Q: The target is a hydrogenase maturation protease from Anaerolineae: MRGIAVSRVLVIGYGNPSRRDDGVGHYVVKALRRRSGEVVDVLSFHQLVPELAERVADYDLVIFVDAHTNAYGEGLEIRPLRPDQGPSALSHHVRPEMVLAMAKALYGGEPRAFVFSIRGYDFGFGTELSEGTRKHADMAIERILEMVRNRGHGQGDRLSM

The starting binder is a nanobody, numbered sequentially along its chain: QVQLQESGGGLVQAGGSLRLSCAASGSIGSIFAVGWYRQAPGKLRELVAAIVLQIYTRYADSVKGRFTISRDNAKNTVYLQMNSLKAEDTAVYYCNAKRLSNGQFSEYWGQGTQVTVSS

Predicted structure:
């Protein structure tokens, strides 16, 4: 089916949903599950895992969604990704670039990929997003839906930042 | 340059075991992934097992629980212990190493070693 004109999209939200704004990726995934029907596949995690590489390799577009805490950063930061092994330190911390590197190395997958990092303001114990983070998350949802709608024209990178 | 040499293939009865070795030589530097692929006649080459970033192991579903990949850094050698062999495991097994630089993989392949499982 991948060789037919259908583009497959995966959105992966990750972070701790019990730490308020660190759960923003889960918020985005929940909204997309309701609004995109079967056009976008979604997954949620506390942390990325190496097992994701095989799943990711079957998609044309992959979007990772997390929080950031840079006080001088944008409310929604969109960054293209490429395969990378990251720091040389051995770690159980799996990053999006490592998932892409494993997908390419082991399974031959080469999706276009992005990180949508949403500014968090409150990381206390709790499940609700701050108003600021929710506003930025809603912008991220609309941007993702726009990217998905535009893929029907075979222009996978129309929404460059 | 990296050179890879497989050994340990052969003919074995179903239910038996083999251990493949892959000795690496040359400038091996920082390696992202090392592992084993196999190709049966008329089939596409498929991943069997890999070690990624020296700590993450991945196995094809068809070999989980039966095969174990390991590495001896002192000998610069990667092993594949194959237990409970089945006729469908018959293939040429290739050692592979991948170096990642600037988003691009450089790949190194061995010559392959035949494994034949008779029933």
């Amino acid at each position: 089916m991948r060789g037919i004109a259908v583009s497959r999209v995966l959105v992966i939200g990750y972070g701790n949903p019990s730490r308020r704004d660190d759960g923003v990726g889960h918020y985005v995934v929940k909204a997309l599950r309701r609004r995109s029907g079967e056009v976008v596949d979604v997954l949620s995690f506390h942390q990325l895992v190496p097992e994701l590489a095989e799943r990711v390799a079957d998609y044309d577009l992959v979007i990772f969604v997390d929080a950031h805490t840079n006080a001088y950063g944008e409310g929604l930061e969109i960054r293209p990704l490429r395969p990378d092994q990251g720091p040389s330190a051995l770690s159980h911390h799996v990053r999006p670039e490592m998932v892409l590197a494993m997908a390419k190395a082991l399974y031959g997958g080469e999706p276009r990929a992005f990180v949508f990092s949403i500014r968090g303001y409150d990381f206390g114990f709790g499940t609700e997003l701050s108003e600021g983070t929710r506003k930025h998350a809603d912008m991220a949802i609309e941007r993702i839906l726009e990217m998905v709608r535009n893929r029907g024209h075979g222009q996978g990178d129309r929404l460059s930042m | 340059q990296v050179q890879l040499q497989e050994s340990g293939g052969g003919l074995v009865q179903a239910g038996g075991s083999l251990r493949l070795s892959c000795a690496a030589s040359g400038s091996i530097g920082s390696i992202f992934a090392v592992g084993w692929y196999r190709q049966a006649p008329g089939k596409l080459r498929e991943l069997v097992a890999a070690i990624v970033l020296q700590i993450y192991t991945r196995y094809a579903d068809s070999v989980k629980g039966r095969f174990t990949i390991s590495r001896d850094n002192a000998k610069n050698t990667v092993y594949l212990q194959m237990n409970s062999l089945k006729a469908e495991d018959t293939a040429v097994y290739y050692c592979n190493a991948k170096r990642l630089s600037n988003g691009q993989f450089s790949e190194y392949w061995g010559q392959g070693t035949q494994v034949t499982v008779s029933s």

A: Every structure and binding outcome here is a computed prediction, with nothing measured in an assay.

Q: The first trial makes F32S and K98A in the nanobody. Phe32 in CDR1 packs on target Gln85, Ala101, Met102 and Ala105. Lys98 in CDR3 rests on target Ala105 and hydrogen-bonds to its backbone. Which binds more strongly, variant or parent sequence?

A: The parent sequence, by a large predicted margin, so it stays. The variant has no reliable docking. Both new side chains are much smaller and probably leave the target helix poorly covered, though their effects cannot be separated.

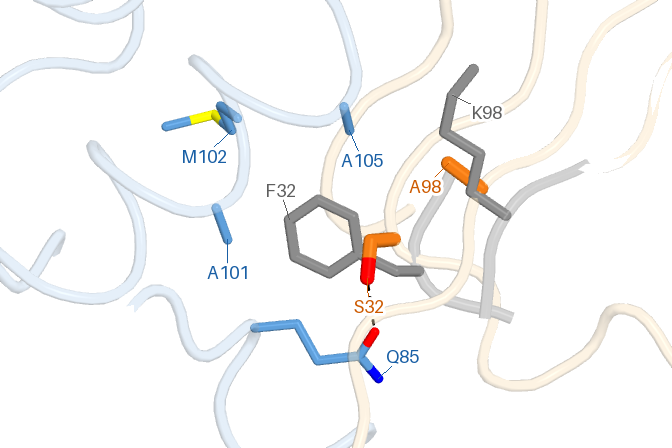
F32S and K98A near target Gln85, Ala101, Met102 and Ala105, with old side chains gray, new ones orange and target residues blue. The close-ups each come from a single predicted structure, whose polar contacts are dashed; a bond that most other predictions lack is treated as absent in the text.

Q: Ala33 in CDR1 only grazes target Leu106, and Ser106 in CDR3 has no steady contact. After A33L and S106T, how well does the nanobody bind?

A: Better, by prediction, and both substitutions enter the parent sequence. Leu33 packs on target Ala105 and Leu106, while Thr106 makes no lasting contact. Some contacts elsewhere go, including Lys98's hydrogen bond. Filling space against a hydrophobic patch is a plausible benefit, but neither substitution is tested alone.

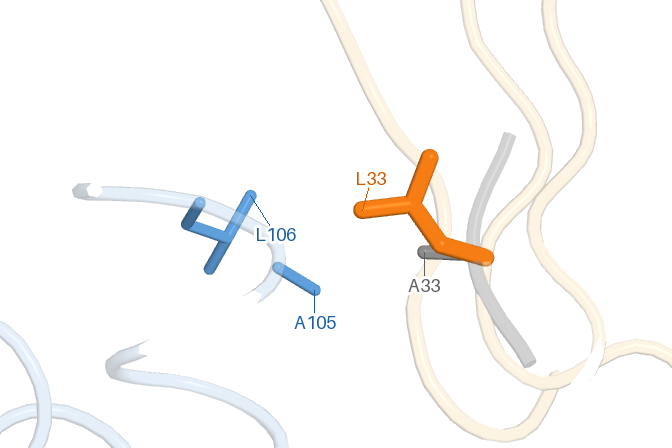
A33L beside target Ala105 and Leu106.

Q: Leu33 now sits on target Ala105 and Leu106, and Val52 in CDR2 on target Met102 and Leu106. Do L33Y and V52T together improve binding?

A: No, predicted binding is far worse, with no dependable pose, and both are dropped. Each brings a hydroxyl toward a nonpolar surface, where it may lose water without finding a partner.

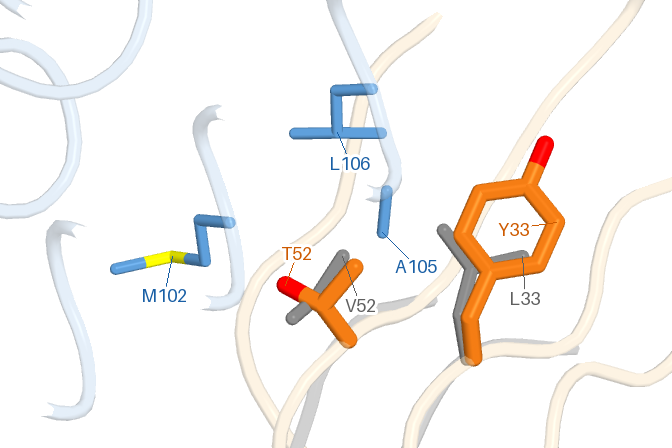
L33Y and V52T with target Met102, Ala105 and Leu106.

Q: Asn102 in CDR3 hydrogen-bonds through its backbone to target Arg82. What does N102D do to recognition?

A: It looks essentially the same in the model, so Asn102 stays. Asp102 keeps the bond, which needs no particular side chain, and forms no salt bridge with the arginine.

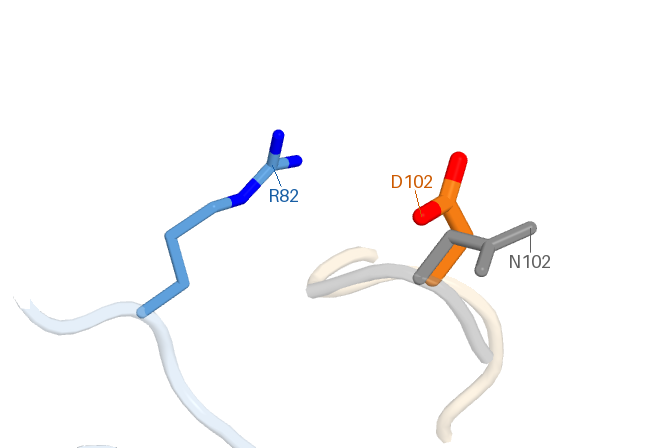
N102D next to target Arg82.

Q: Next come L33K and L53Y. Leu33 covers target Ala105 and Leu106, while Leu53 in CDR2 lies against target Gln85, Ala89 and Met98. Is this variant tighter or looser?

A: Much looser in the prediction, which cannot place it confidently, so the parent sequence stands. Lysine may bury a charge against hydrophobic residues, or tyrosine may crowd its neighbours.

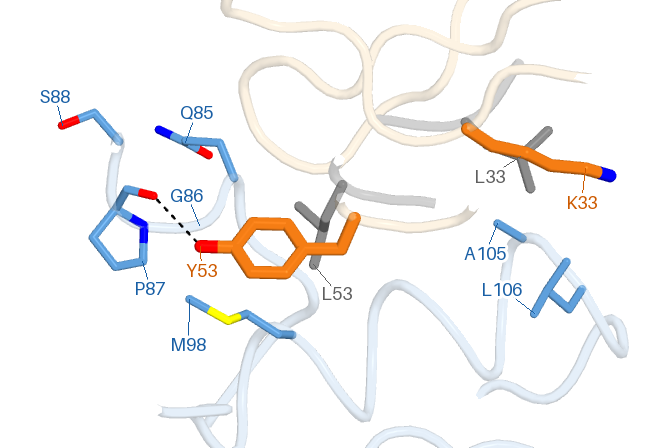
L53Y and L33K among target residues including Gln85, Met98, Ala105 and Leu106.

Q: Were the nanobody to carry L33F alone, replacing the leucine on target Ala105 and Leu106, how would it fare?

A: Likely on par with the parent sequence, which keeps leucine. Phe33 packs on the same residues. A ring evidently fits, so bulk alone is an unlikely explanation for the earlier L33Y and V52T result.

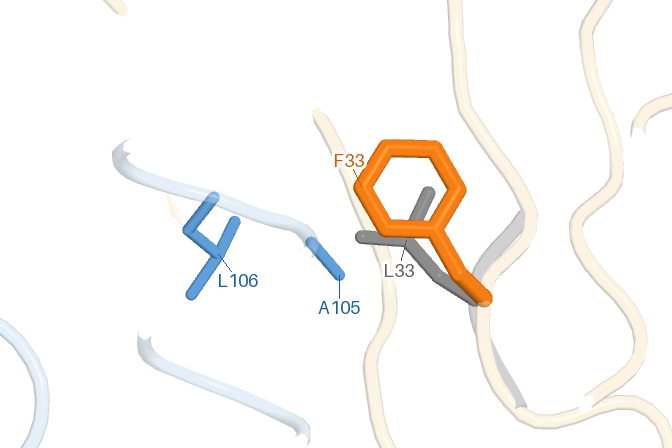
L33F against target Ala105 and Leu106.

Q: Tyr56 in CDR2 leans on target Pro50, and Leu100 in CDR3 on target Pro83, Asp84 and Gln85. How does a variant with Y56N and L100K rank against the parent sequence?

A: The parent sequence is predicted to bind far more strongly and is retained. No trustworthy pose emerges. Losing a ring against proline, or a compact hydrophobic side chain against the loop, could be responsible. A nearby target aspartate does not ensure that lysine will suit.

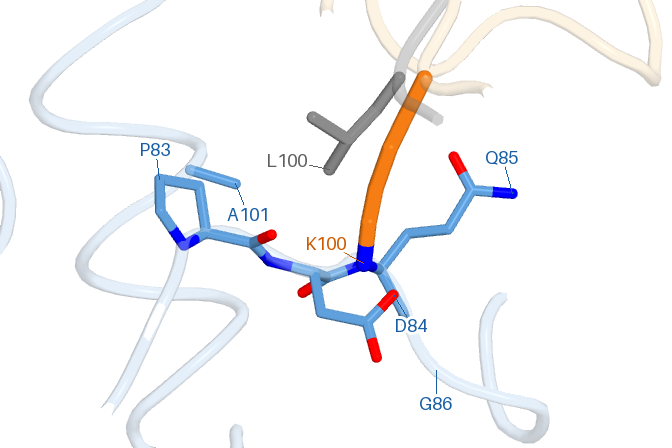
L100K near target Pro83, Asp84 and Gln85, with the variant laid onto the earlier design's pose.

Q: Ser30 in CDR1 just brushes target Gln85, and Tyr56 still meets target Pro50. How is binding after S30G and Y56R?

A: Probably far weaker, again with no convincing pose, and neither is kept. Both variants so far that replace Tyr56 fare badly, suggesting its ring matters, although glycine could also loosen CDR1.

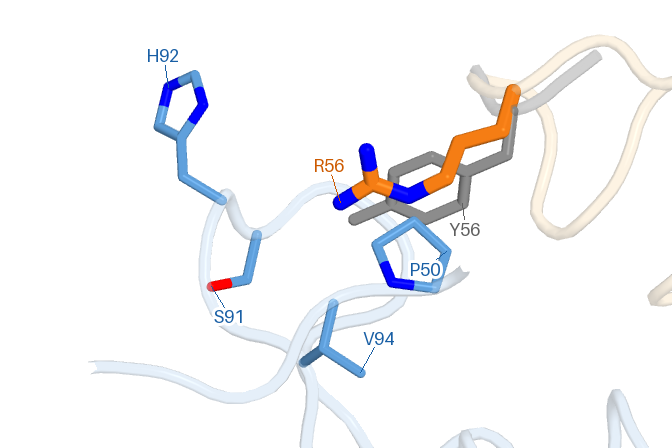
Y56R near target Pro50, Ser91, His92 and Val94, with the variant laid onto the earlier design's pose.

Q: Arg58 in CDR2 packs on target Leu106. Does R58Y make the nanobody bind better?

A: Yes, predicted binding goes up, and Tyr58 joins the parent sequence. It keeps the contact with target Leu106 and adds target Tyr107. A broad ring probably suits this hydrophobic end of the helix better than a flexible, charged side chain.

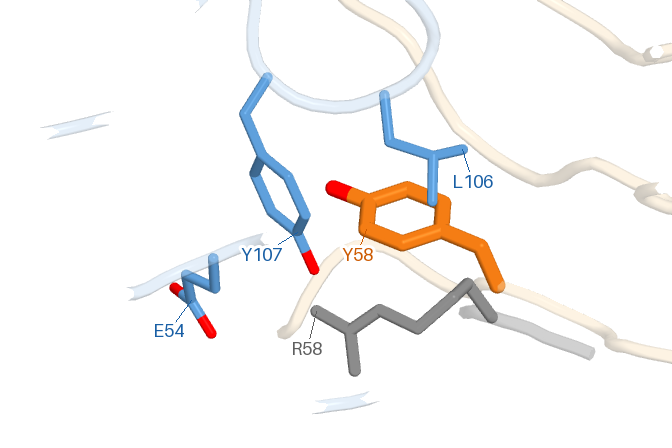
R58Y with target Glu54, Leu106 and Tyr107.

Q: With Tyr58 on target Leu106 and Tyr107, how does Y58V affect recognition?

A: Recognition suffers in the model, so tyrosine stays. Val58 touches target Leu106 but not Tyr107. Elsewhere Tyr56 gains target Val94, while Val52 loses target Leu106 and Leu100 loses target Pro83. Being hydrophobic seems insufficient at position 58 without the reach of a larger side chain.

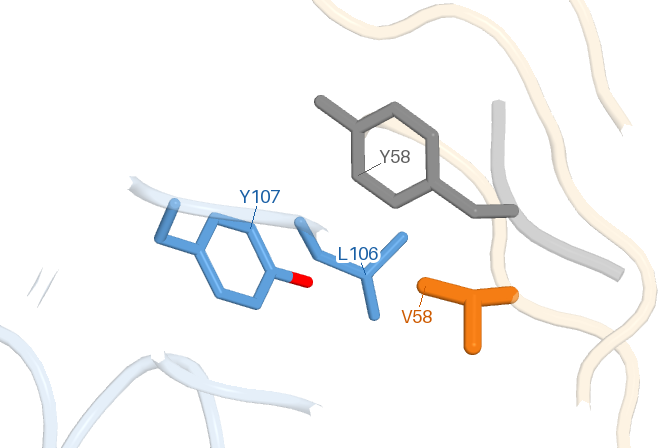
Y58V beside target Leu106 and Tyr107.

Q: Gln54 in CDR2 has no steady contact with the target. Is the Q54D variant tighter or looser?

A: Neither; predicted affinity about matches the parent sequence, which is unchanged. Asp54 also stays clear of the target, so its charge probably has little to act on.

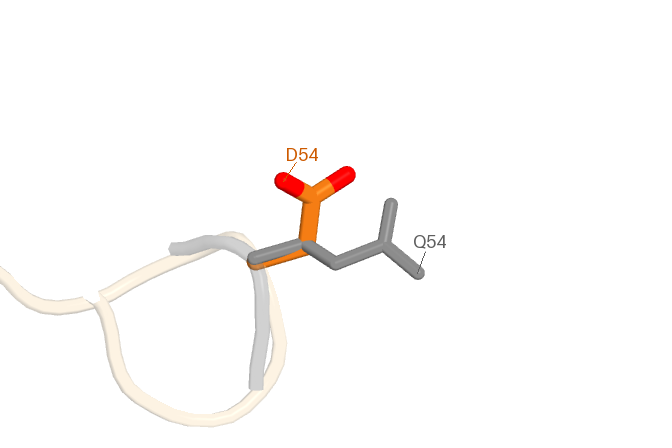
Q54D, with no target residue close enough to be drawn.

Q: Gly29 and Ile31 in CDR1, like Gln54, lack any steady contact. Were the nanobody to carry G29S, I31F and Q54D, how would it fare?

A: Likely better, and all three are carried forward. None of the new residues settles on the target, but Tyr56 gains packing on target Glu51 and Leu106. Since Q54D alone makes little difference, the CDR1 substitutions or the combination may adjust how the loops sit. Direct contacts at these positions do not explain the gain.

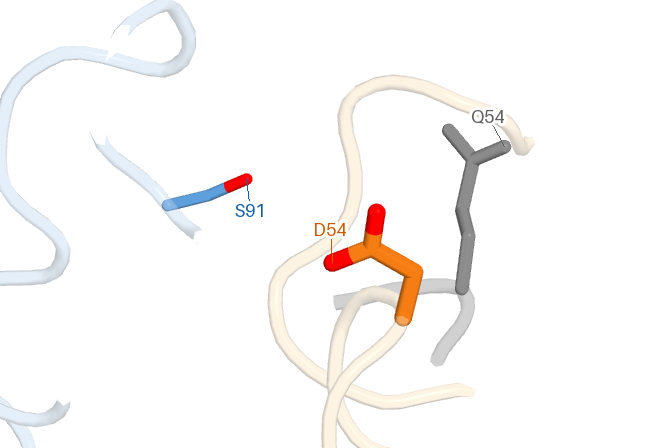
Q54D with target Ser91.

Q: The next trial combines L33Q, Y58S and F105Y. Leu33 now lightly touches target Ala105 and Leu106, Tyr58 packs on target Leu106 and Tyr107, and Phe105 in CDR3 on target Ala101, Lys104 and Ala105. Which binds more strongly?

A: The parent sequence, by far in the prediction, and it stays. The variant finds no confident placement. Every substitution adds polarity against a largely nonpolar helix face, and serine removes the ring already seen to help at position 58. Their individual shares are unknown.

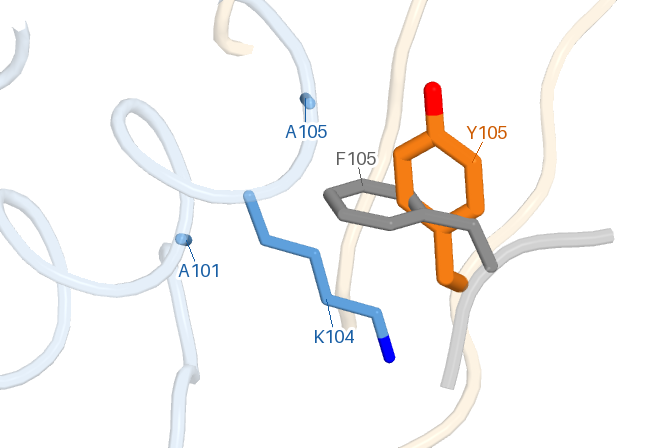
F105Y near target Ala101, Lys104 and Ala105.

Q: Gln104 in CDR3 makes only glancing contact with target Lys104. After Q104E, how well does the nanobody bind?

A: Probably about as well as before, so glutamine remains. Glu104 forms a salt bridge with target Lys104, but water may compete well enough for these charges that pairing them gains little.

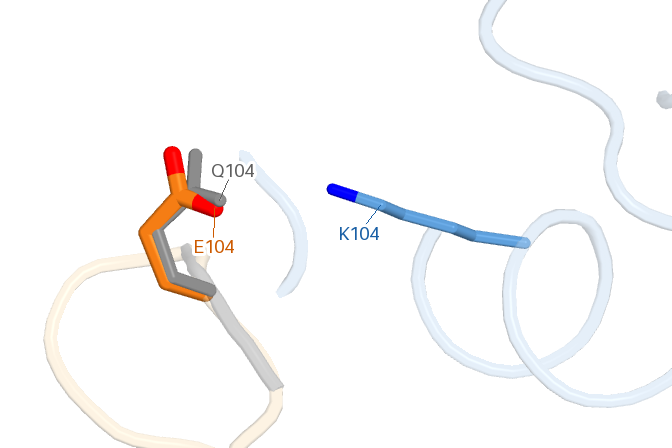
Q104E facing target Lys104.

Q: Leu53 rests on target Gln85. Does L53P improve binding?

A: No, predicted binding stays about the same, and leucine is kept. Pro53 has no steady contact, and Val52 loses target Met102 and Leu106. Meanwhile Phe32 picks up target Met98, Leu33 target Leu106, and Ile55 target Pro50. These shifts may offset one another.

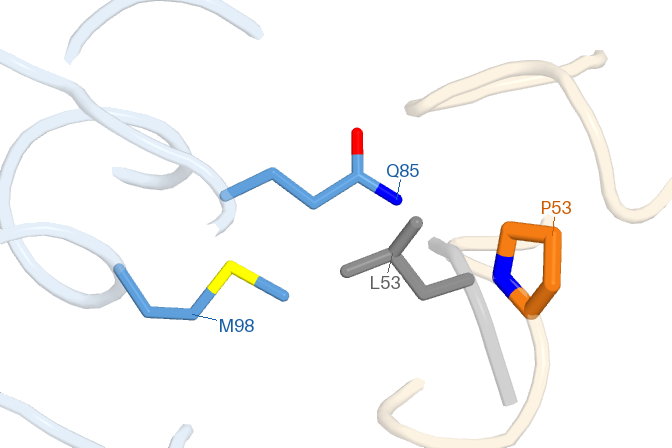
L53P near target Gln85 and Met98.

Q: Leu33 grazes target Ala105 and Leu106, Gly103 in CDR3 target Pro83 and Lys104, and Gln104 that same lysine. What do L33V, G103S and Q104E do to recognition?

A: The computed result is essentially unchanged, and none is adopted. Val33 touches as lightly as leucine. Ser103 packs on target Arg82 and hydrogen-bonds to it and to the target Pro83 backbone, while Glu104 again pairs with target Lys104. Ile55 gains target Met98, but Tyr58 loses target Leu106. The new polar bonds may merely replace bonds to water, or be cancelled by lost packing.

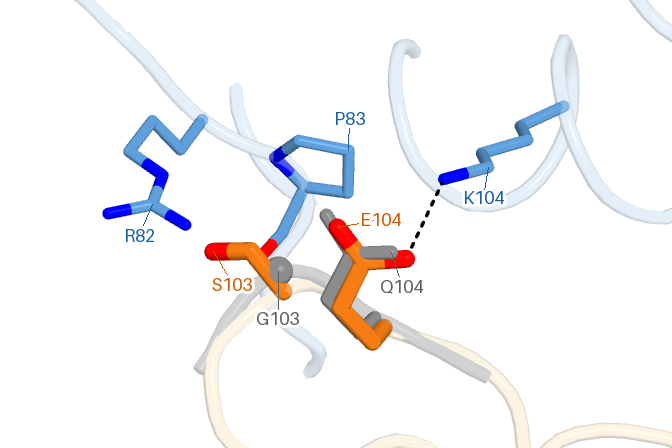
G103S and Q104E with target Arg82, Pro83 and Lys104.

Q: Now take L33F, Y56I and N102A. Leu33 skims target Ala105 and Leu106, Tyr56 spans target Pro50, Glu51, Met102 and Leu106, and Asn102's backbone bonds to target Arg82. Tighter or looser?

A: Predicted to be far looser, so the parent sequence holds. Phe33 packs on target Ala105 and Leu106, but Ile56 retains only target Pro50 and Met102, and Ala102 scarcely meets target Arg82. Despite gains at Ser30 and Leu53, the rings of Phe32, Tyr58 and Phe105 lose some packing. L33F alone was neutral in an earlier parent sequence, so suspicion falls on Y56I, N102A or the combination.

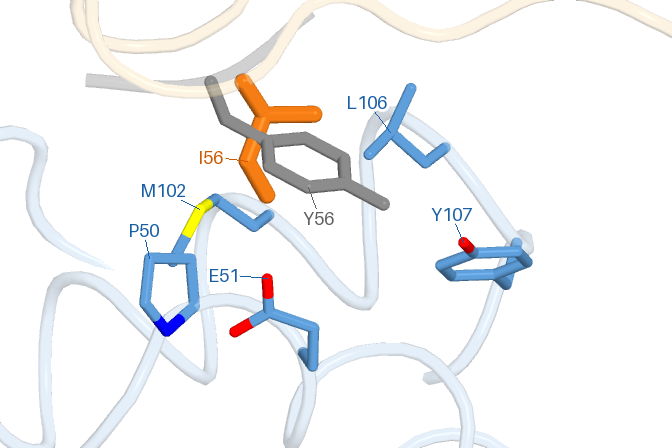
Y56I among target Pro50, Glu51, Met102, Leu106 and Tyr107.

Q: Leu100 lies on target Pro83 and Asp84, and Phe105 on target Ala101, Lys104 and Ala105. With L100Q and F105R, how would the nanobody fare?

A: Likely worse, and neither is kept. Gln100 packs on target Pro83 and Ala101 and hydrogen-bonds with target Pro83 and Gln85. Arg105, however, gives up the ring's packing and puts a positive charge near target Lys104, while Phe32 and Lys98 come off target Ala105. Repulsion and lost packing plausibly outweigh the added hydrogen bonds, though neither substitution is isolated.

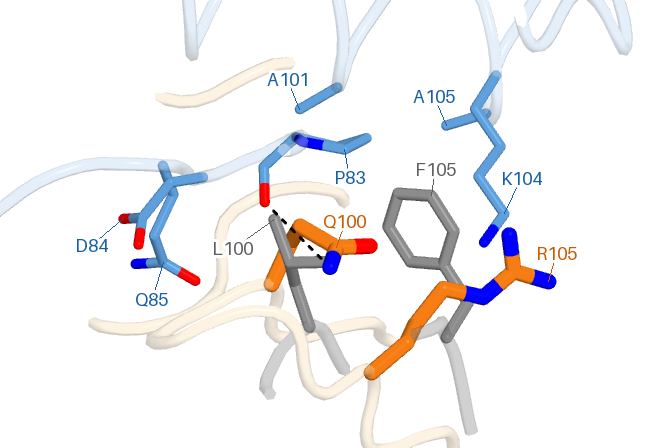
L100Q and F105R with target Pro83, Asp84, Gln85, Ala101, Lys104 and Ala105.

Q: Which design is best overall?

A: The one carrying G29S, I31F, A33L, Q54D, R58Y and S106T. It has a confidently modelled interface and is predicted to bind far better than the starting nanobody.

Its sequence is: QVQLQESGGGLVQAGGSLRLSCAASGSISSFFLVGWYRQAPGKLRELVAAIVLDIYTYYADSVKGRFTISRDNAKNTVYLQMNSLKAEDTAVYYCNAKRLSNGQFTEYWGQGTQVTVSS

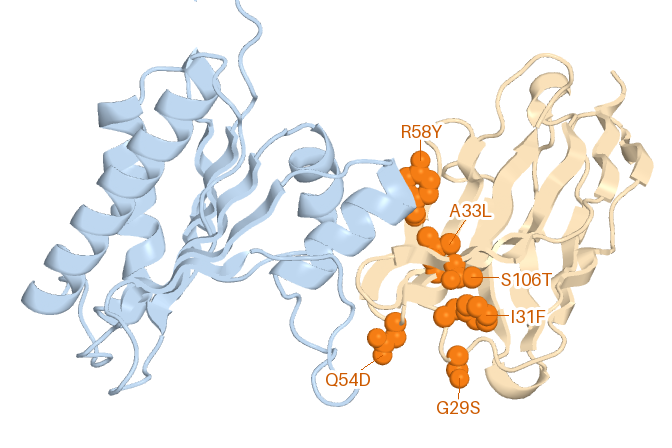
The final complex, with the target pale blue, the nanobody pale orange and side chains that differ from the start as orange spheres.

Q: What does this target want from a binder?

A: The predictions favor hydrophobic cover over the target helix bearing Ala101, Met102, Ala105, Leu106 and Tyr107. The nanobody supplies it through the rings of Phe32, Tyr56, Tyr58 and Phe105, supported by Leu47, Val52 and Lys98. Tyr56 also reaches target Pro50 and Glu51. The clearest preference is for tyrosine at position 58 over arginine or valine, since the other rings are only replaced in combinations. Position 33 accommodates leucine, phenylalanine or, in one combination, valine. Along the target loop from Arg82 to Gln85, Leu100 packs and Asn102 offers its backbone, while Leu53 appears replaceable.

The predictions disfavor variants that shrink those rings, bring polar or charged groups onto the hydrophobic patch, or set a positive charge beside target Lys104. Extra salt bridges and hydrogen bonds from CDR3 bring no clear predicted gain, so preserving nonpolar packing on the helix comes first.